# Side-chain swaps in an antibody Fv modelled against a Thermotogota nucleoid-associated protein

A glycine, flanked in its loop by two more, is the most distinctive residue of this site on a nucleoid-associated protein from a Thermotogota bacterium. Around it lie strands, helices and an acidic stretch. All structures below, and all gains, losses and unchanged outcomes, are computational estimates rather than measurements.

Target: MAKKIKGFGGKSWGGGSGKGSSQINLQMAKVQQMLLEFEEKRQALEESFAERTVEVSVGGGVLKLTATLTYELKDIEVMDEDLAEDWETFKDLLIAGVNQVMQEVTRSREEAYEQLQSEISPNLPGIM

Starting Fv: VH: EVQLVQSGGDLVQPGGSLRLSCAVSGFTLSKIYMTWVRQAPGRGLEWVSLILLSGSTFYADSVKGRFTISRDNSKNTLYLQMNSLRVEDTAVYYCARFNILNLGENLLDYWGQGTLVTVSS VL: DIQMTQSPSALSASVGDRVTITCQASQDIGSYLNWYQQKPGKAPKLLIYDASNLQTGVPSRFSGGGSGTDFTFTISSLQPEDIATYYCHQTYSIPWTFGQGTKVELK

Here is the predicted structure of the unmutated complex.
Amino acid sequence: MAKKIKGFGGKSWGGGSGKGSSQINLQMAKVQQMLLEFEEKRQALEESFAERTVEVSVGGGVLKLTATLTYELKDIEVMDEDLAEDWETFKDLLIAGVNQVMQEVTRSREEAYEQLQSEISPNLPGIM
Amino acid sequence: EVQLVQSGGDLVQPGGSLRLSCAVSGFTLSKIYMTWVRQAPGRGLEWVSLILLSGSTFYADSVKGRFTISRDNSKNTLYLQMNSLRVEDTAVYYCARFNILNLGENLLDYWGQGTLVTVSS
Amino acid sequence: DIQMTQSPSALSASVGDRVTITCQASQDIGSYLNWYQQKPGKAPKLLIYDASNLQTGVPSRFSGGGSGTDFTFTISSLQPEDIATYYCHQTYSIPWTFGQGTKVELK
């Protein structure tokens, strides 16, 4: 019964209870340490999101929006002040910019989590 | 179905003037951004000018004060008025549609066929 | 102004070869980079927008990637009809700027 692993593998199943138990306990302690380190790094990453920003450019730079990775708009840069005289165009660009910057926040957060997971994943013994 | 048909290219002397036209069909010019891009013979592409829905205009430094982009929404036609022409303005001029209606896409999806402007004595 | 530097300026390749063109921006432009194909005597044609998205009707052998300052354009298996000059183009800031172009020729 060769399944992809949900537990620890080895030949010390029940027969070598003293030595086998010590190896299993050491492997489990190692896994628990890795999970604690992952959680600490994950919490630090999430705390960093308020200080990290993304910027989007709409209309080829006519409107630029900046948001934190906590979904807070920080700045709206308008290249042409007369844009406000065309309210419908300004509103359309603003809607596009807000939607786009919030999607970029989500993408950046996902990339940050994936990067963290890849730093840990090679050392985890098949935990899903 | 979208078409951009250009006209108005010519041979002119330095210091002369010329107006390029770009007649559009398949979309409403008053609801889309338009731009001019030029290409000197044997050279790469250079952005020239942009007009927004608001009528606001932007220009490359090389043409500021000499070129004017405009549109006539009743004729669905984009224009580039070129004054004080110089030899270095010699290029094929393209009009192009700048599509922003697909939210977050900043791209030139349709181009005119190009028109040659030659500035020489 | 944001300068766009393409490499190489020209290349020769055989039908079926993988072709890679790079484009470097002088500052971070996010993913606001497009790729255009231009055949002699014709207007440019959009192939790839926002660094990696394939325009409708463009063959899947074309692809793009990268973000920030470093971008790539790839033709996975060169065809005779792909002989053209290719341009990258940033739409992050006005003035918009193009790379100098990369001429792709048959060997």

HC and LC mark the binder's heavy and light chains, each numbered sequentially; unprefixed residues belong to the target. Each candidate is built on and compared with the template, the best design so far.

## HC Asn56, LC Ala28 and LC Asp93

The first candidate has asparagine in place of HC Ser56 (CDR-H2), which hydrogen-bonds to Asp80; alanine in place of LC Asp28 (CDR-L1), which lacks steady contacts; and aspartate in place of LC Ser93 (CDR-L3), which hydrogen-bonds to Lys64.

It outperforms the start in silico and becomes the template. LC Asp93 forms a salt bridge with Lys64, and HC Asn56 bonds to Glu81. The pose shifts, giving Asp80 hydrogen bonds from HC Tyr33 and the CDR-H2 backbone. Both charge pairing and repositioning may contribute.

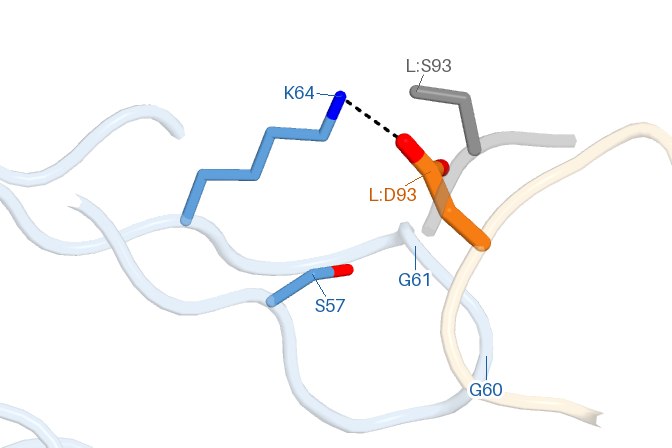
Aspartate in place of LC Ser93 near Ser57 and Lys64, with the old side chain gray, the new orange and target residues blue. Here and below, any dashes link polar atoms that lie close in one sampled model; only those that persist from model to model count as bonds in the text.

## HC Arg53 and LC Phe94

Arginine goes in place of HC Leu53, whose backbone bonds to Asp80, and phenylalanine in place of LC Ile94, which grazes Gly60.

Predicted affinity decreases. HC Arg53 forms salt bridges with Asp80 and Asp86, and LC Phe94 meets Gly60 and Gly61. However, HC Phe98 and LC Trp96 lose their packing on Gly60, suggesting that the added ring crowds the glycine loop.

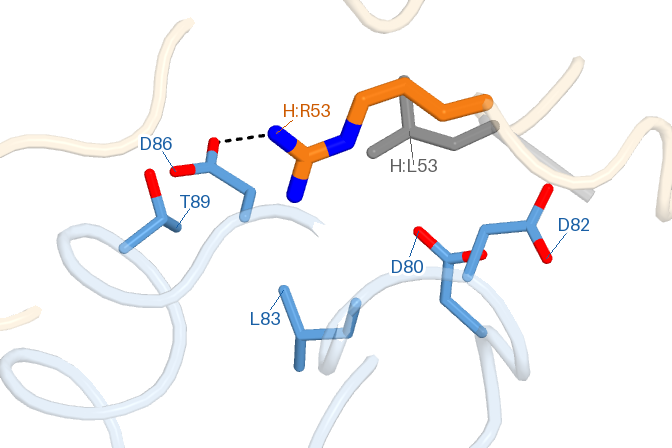
Arginine in place of HC Leu53, with Asp80 and Asp86.

## HC Ile52, HC Gln53 and HC Asp56

CDR-H2 receives isoleucine in place of HC Leu52 and glutamine in place of HC Leu53, both Asp80 contacts, plus aspartate in place of HC Asn56, Glu81's partner.

The combination is predicted to be severely damaging, and no reliable pose emerges. Repulsion between the new carboxylate and the acidic stretch is plausible but cannot be checked.

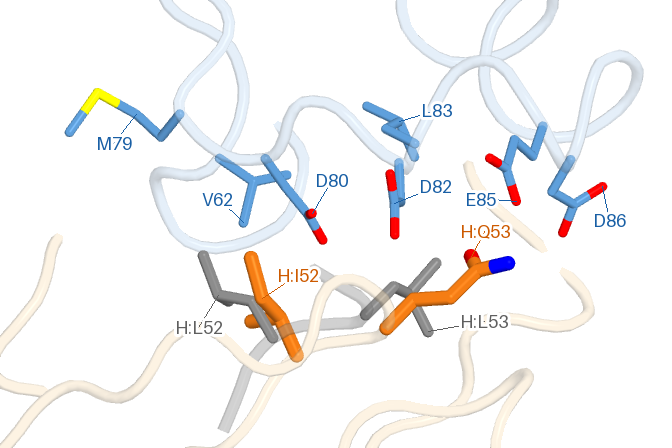
Isoleucine in place of HC Leu52 and glutamine in place of HC Leu53, overlaid on the template's pose near Met79 and Asp80.

## HC Asn54, HC Lys101 and HC Ala103

This candidate carries asparagine in place of HC Ser54, which bonds to Asp80 and lies against Glu81 and Asp82. CDR-H3 takes lysine in place of HC Leu101, which has no steady partner, and alanine in place of HC Leu103, which brushes Ala96.

The swaps are computed to be favorable and are carried forward. HC Asn54 bonds to Glu81 and the Met79 backbone while keeping its backbone bond to Asp80, although HC Asn56 releases Glu81. The new CDR-H3 residues make only glancing contacts, so the longer polar side chain is the likeliest contributor.

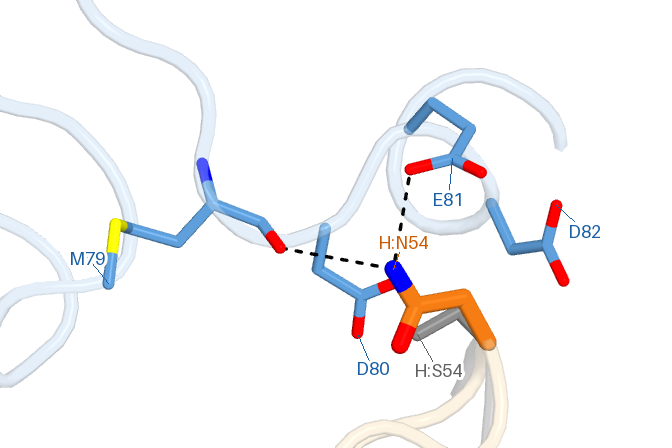
Asparagine in place of HC Ser54, with Met79 through Asp82.

## HC Gln53, HC Tyr98 and LC Arg32

Glutamine is tried in place of HC Leu53, which contacts Asp80 and Asp82; tyrosine in place of HC Phe98, which covers Gly60; and arginine in place of LC Tyr32, which bonds to and rests on Gln100.

The candidate underperforms in silico. HC Tyr98 and LC Arg32 gain bonds to the target backbone, but HC Gln53 makes only faint contact and HC Asn54 loses its earlier bonds. LC Arg32 still bonds to Gln100 without packing there. These losses may outweigh the gains.

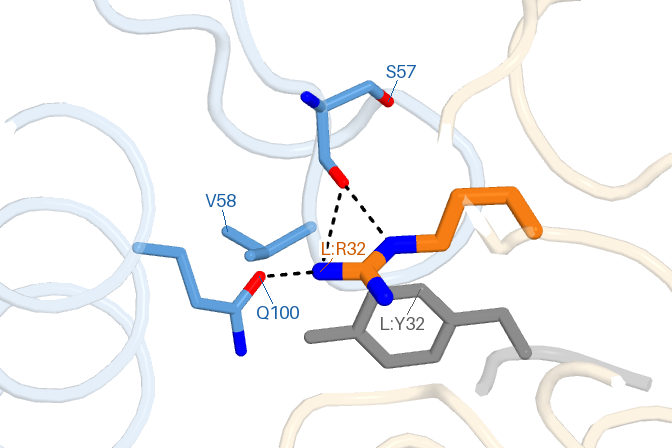
Arginine in place of LC Tyr32, with Ser57 and Gln100.

## LC Phe32 and LC Ala93

Phenylalanine in place of LC Tyr32 removes the hydroxyl at Gln100, and alanine in place of LC Asp93 removes the carboxylate paired with Lys64.

By the model, this Fv is less likely to bind. The ring still lies against Gln100, and now Val58, while the alanine just reaches Gly60. Either missing polar link could account for the decline.

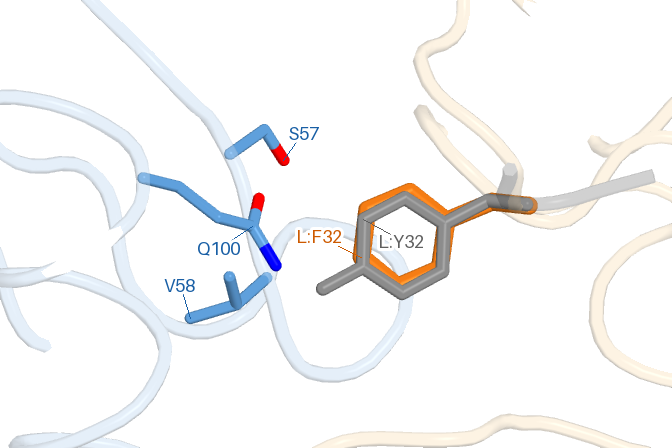
Phenylalanine in place of LC Tyr32, with Val58 and Gln100.

## HC His105, HC Asp106 and LC Ser93

The swaps are histidine in place of HC Glu105, which has no steady contact; aspartate in place of HC Asn106, which sits against Gly59; and serine in place of LC Asp93, Lys64's partner.

Predicted affinity decreases sharply. Neither new CDR-H3 residue engages the target, the salt bridge reverts to a hydrogen bond, and LC Tyr92 loses its bond to the Ser57 backbone. The grip on the strands and glycine loop appears to loosen.

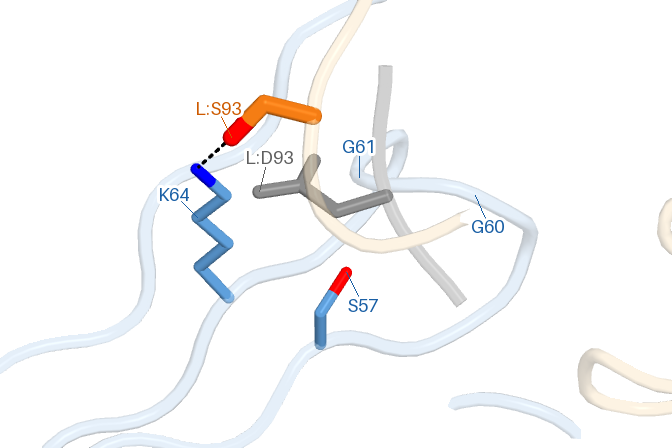
Serine in place of LC Asp93, with Ser57 and Lys64.

## HC Ser33, HC Ser53 and HC Leu98

Serine goes in place of HC Tyr33 (CDR-H1), which spans Val62 and Asp80, and in place of HC Leu53, beside Asp80 and Asp82. Leucine in place of HC Phe98 alters the cover over Gly60.

The result is computed to be strongly unfavorable, with no dependable pose. Removing two rings and shortening a leucine probably leaves too little surface against the target.

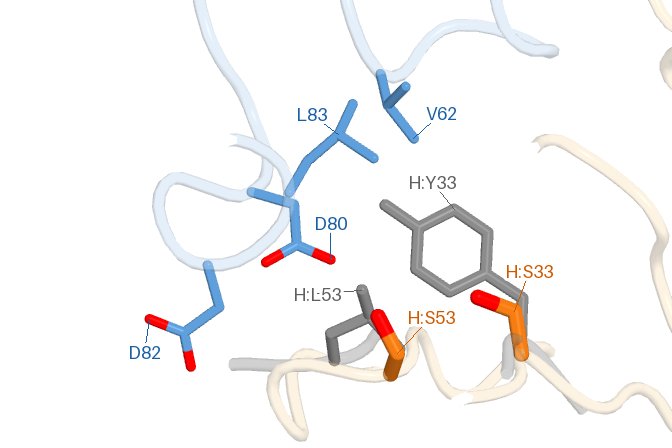
Serines in place of HC Tyr33 and HC Leu53, overlaid on the template's pose near Val62 and Asp80.

## HC Arg54, HC Gly100 and LC His32

Here arginine stands in place of HC Asn54, which contacts Met79 through Asp82; glycine in place of HC Ile100, which touches Gly59 and Leu83; and histidine in place of LC Tyr32, Gln100's partner.

The candidate underperforms badly in silico. In a shifted pose, HC Arg54 lies against Asp86, HC Gly100 scarcely meets Gly59, LC His32 turns to Val56 and Ser57, and HC Tyr33 leaves Asp80. Opposite charge alone seems insufficient to hold the acidic stretch.

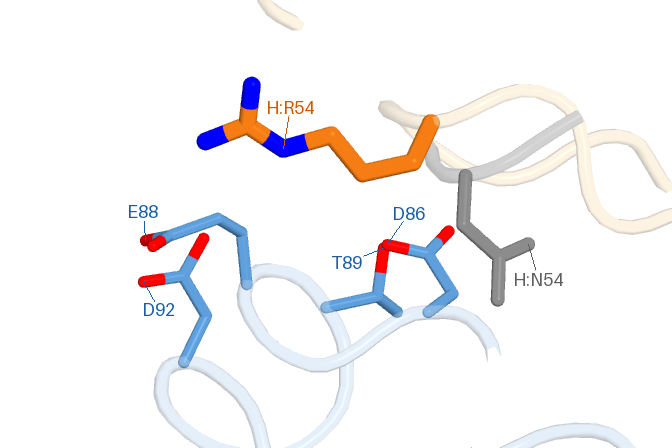
Arginine in place of HC Asn54 near Asp86, with the old binder overlaid on the new pose.

## HC Val52 and LC Tyr30

Valine is introduced in place of HC Leu52, which rests on Met79 and Asp80, and tyrosine in place of LC Gly30, which has no steady partner.

The pair is predicted to be advantageous and enters the template. HC Val52 keeps only Asp80, while LC Tyr30 packs against Val56 and Gln100 and hydrogen-bonds to Glu104. The HC Ala103 backbone also bonds to Asp92. Filling unused space between strand and helix probably drives the gain, though neither swap is tested alone.

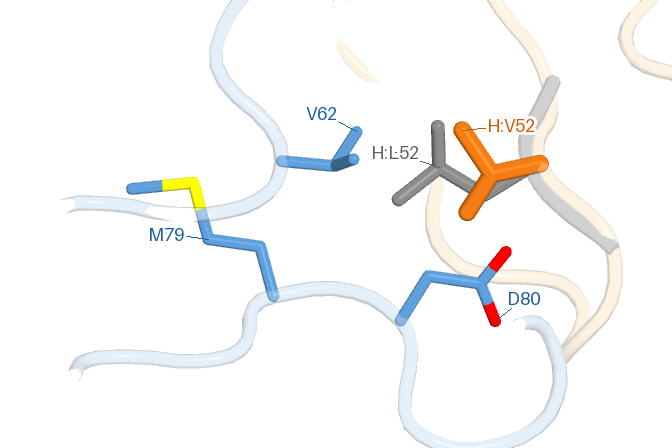
Valine in place of HC Leu52, with Met79 and Asp80.

## LC Pro30, LC Trp32 and LC Tyr93

The light chain takes proline in place of LC Tyr30, bonded to Glu104; tryptophan in place of LC Tyr32, bonded to Gln100; and tyrosine in place of LC Asp93, paired with Lys64.

Binding is much less likely, by the model. The proline touches Gln100, the tryptophan meets Val58, and LC Tyr93 bonds to Glu55. These contacts apparently cannot make up for the original polar links, all of which disappear.

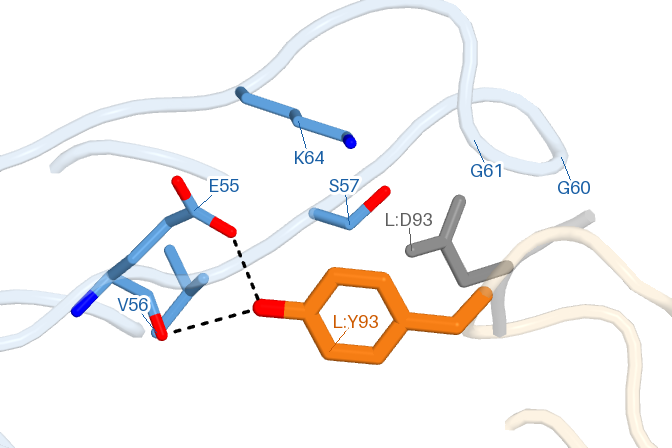
Tyrosine in place of LC Asp93, with Glu55, Ser57 and Lys64.

## LC Asp30 and LC Phe92

Aspartate appears in place of LC Tyr30, which spans Val56, Gln100 and Glu104, and phenylalanine in place of LC Tyr92, which lies along Val56 and bonds to Ser57.

A large decrease in predicted affinity follows. LC Asp30 retains only Gln100 and may repel Glu104. LC Phe92 keeps its backbone bond to Ser57 and adds one to Gly61, but loses Val56 and the side-chain bond that needs a hydroxyl.

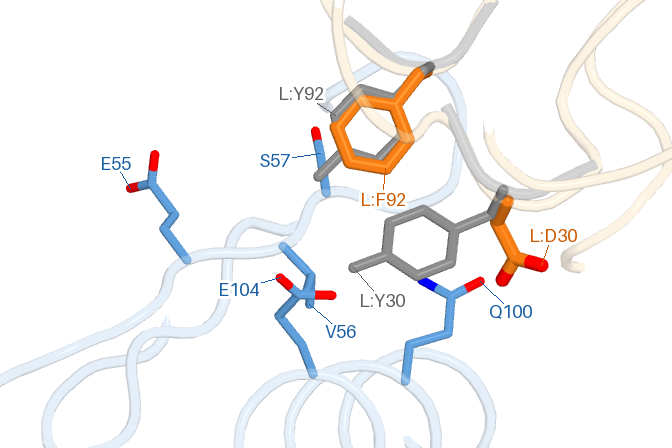
Aspartate in place of LC Tyr30 and phenylalanine in place of LC Tyr92, with Val56, Ser57, Gln100 and Glu104.

## HC Gln53, HC Leu100 and LC Ser91

This candidate has glutamine in place of HC Leu53, which contacts Asp80, Asp82 and Leu83; leucine in place of HC Ile100, against Gly59 and Leu93; and serine in place of LC Thr91, which skims Gly60.

The swaps are predicted to be tolerated, without advantage, so the template stands. HC Gln53 preserves the backbone bond to Asp80, HC Leu100 keeps both partners and adds Val62, and LC Ser91 still skims Gly60. Retaining these roles probably explains the tie.

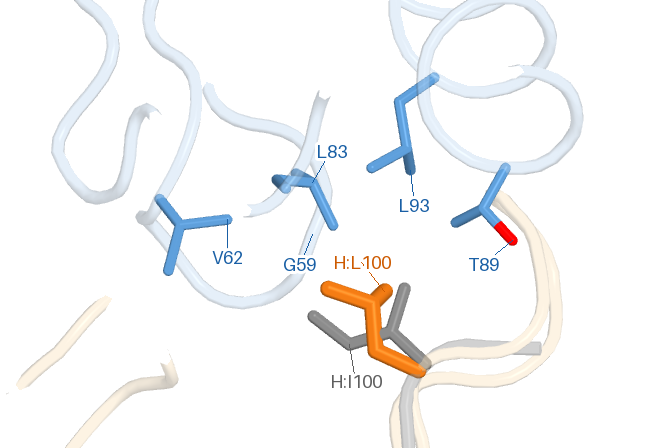
Leucine in place of HC Ile100, with Gly59, Val62 and Leu93.

## HC Arg53 and HC Ser102

Arginine is put in place of HC Leu53, beside Asp80, Asp82 and Leu83, and serine in place of HC Asn102, which lightly touches Asp92 and Leu93.

Predicted affinity is essentially unchanged, and neither swap is kept. The serine remains peripheral. HC Arg53 retains the Asp80 backbone bond and pairs with Glu85, a gain perhaps offset by lost packing on Gly59 and Gly60. This tie also points toward LC Phe94 as the liability in the earlier arginine candidate, although the templates differ.

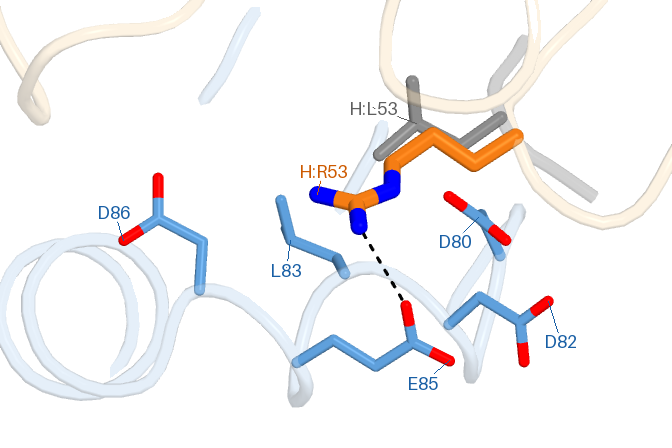
Arginine in place of HC Leu53, with Asp80, Asp82 and Glu85.

## HC Ile52 and LC Thr92

The swaps are isoleucine in place of HC Val52, an Asp80 contact, and threonine in place of LC Tyr92, which engages Val56 and Ser57.

Together they are computed to be unfavorable. HC Ile52 still meets Asp80, whereas LC Thr92 makes only a backbone bond to Gly61. Losing the aromatic contact along the strand is the likelier cause.

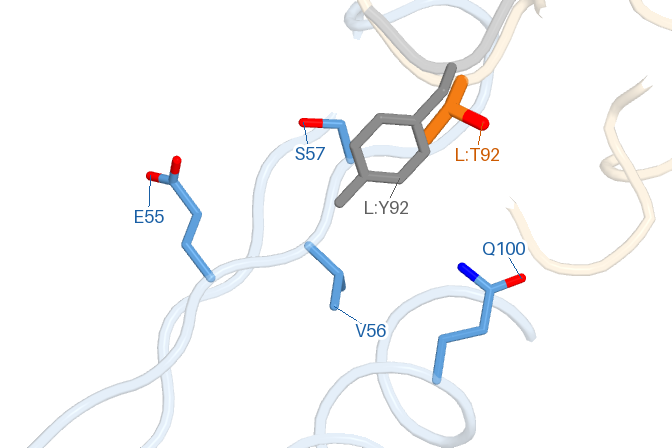
Threonine in place of LC Tyr92, with Val56 and Ser57.

## HC Phe53, HC Thr100 and LC Glu93

Phenylalanine goes in place of HC Leu53, at Asp80, Asp82 and Leu83; threonine in place of HC Ile100, at Gly59 and Leu93; and glutamate in place of LC Asp93, at Ser57 and Lys64.

The candidate underperforms by a wide margin in silico. The salt bridge survives, but HC Thr100 loses Leu93 and the pose shifts. HC Phe53 settles on Leu83, Thr89 and Leu93, possibly drawing the heavy chain out of position, since both it and HC Tyr33 lack the former bonds to Asp80.

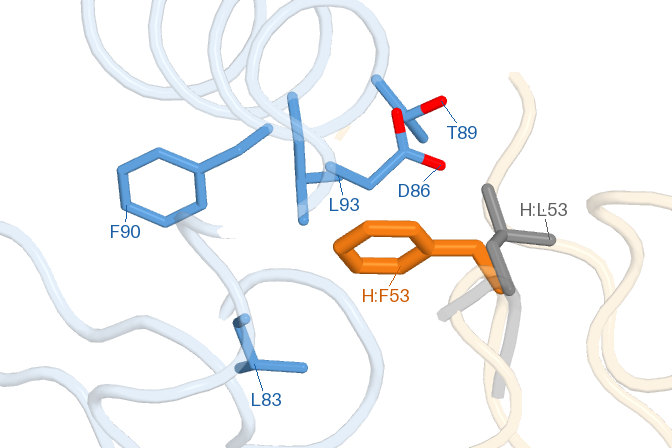
Phenylalanine in place of HC Leu53 near Leu83, Thr89 and Leu93, with the old binder overlaid on the new pose.

## HC Pro54, HC Arg58 and LC Arg30

This Fv carries proline in place of HC Asn54, bonded to Asp80 and Glu81; arginine in place of HC Phe58, which rests on Met79; and arginine in place of LC Tyr30, at Val56, Gln100 and Glu104.

The set is predicted to be highly damaging and yields no trustworthy pose. Proline cannot donate a backbone hydrogen bond, and two aromatic contacts are replaced, so several causes are plausible.

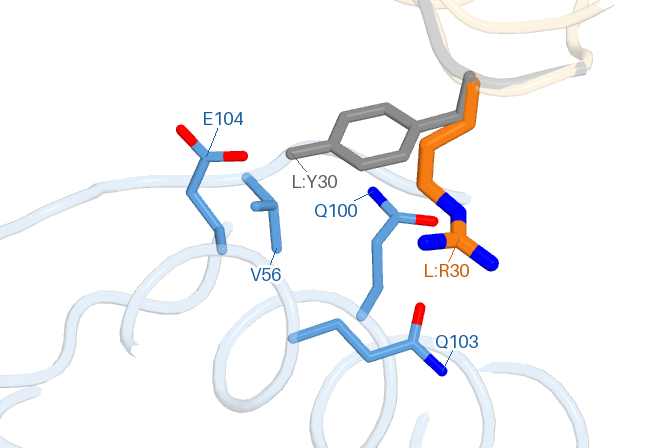
Arginine in place of LC Tyr30, overlaid on the template's pose near Val56, Gln100 and Glu104.

## The final design and what the predictions favor

The best design is the template completed by HC Val52 and LC Tyr30. It also carries HC Asn54, HC Asn56, HC Lys101, HC Ala103, LC Ala28 and LC Asp93. It far outperforms the start in silico, with a confidently modelled interface.

Final Fv: VH: EVQLVQSGGDLVQPGGSLRLSCAVSGFTLSKIYMTWVRQAPGRGLEWVSLIVLNGNTFYADSVKGRFTISRDNSKNTLYLQMNSLRVEDTAVYYCARFNIKNAGENLLDYWGQGTLVTVSS VL: DIQMTQSPSALSASVGDRVTITCQASQAIYSYLNWYQQKPGKAPKLLIYDASNLQTGVPSRFSGGGSGTDFTFTISSLQPEDIATYYCHQTYDIPWTFGQGTKVELK

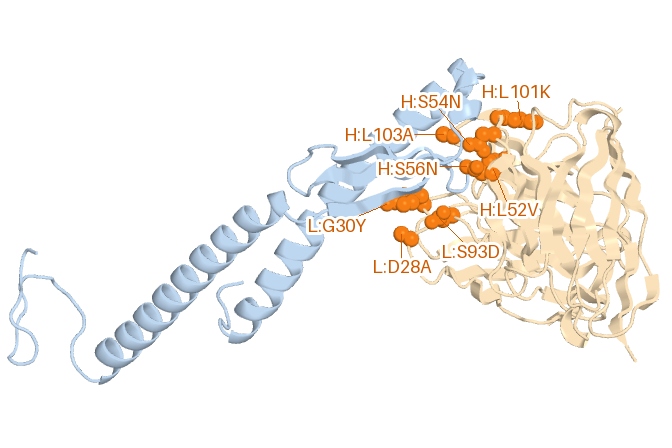
The whole final complex, with the target pale blue, the binder pale orange and side chains differing from the start as orange spheres.

At the acidic loop, the predictions favor neutral hydrogen-bond donors: HC Tyr33 and the backbone of HC positions 53 and 54 for Asp80, and the HC Asn54 side chain for Glu81. HC Phe58 supplies a ring for Met79. The glycine loop suits close packing by HC Phe98, HC Asn106 and LC Trp96, with isoleucine or leucine at HC position 100 reaching Leu93. Along the strands and helix, the favored set is LC Tyr30, LC Tyr32 and LC Tyr92, each combining packing with hydrogen bonding, plus LC Asp93 opposite Lys64.

HC position 53 can accept glutamine or arginine when its backbone bond to Asp80 persists. Because swaps come in groups, individual preferences remain inferences. The predictions nonetheless argue against replacing the interface tyrosines, adding bulk beside the glycines, placing new carboxylates near the target's acidic residues, or gaining contacts at the expense of the hydrogen bonds to Asp80.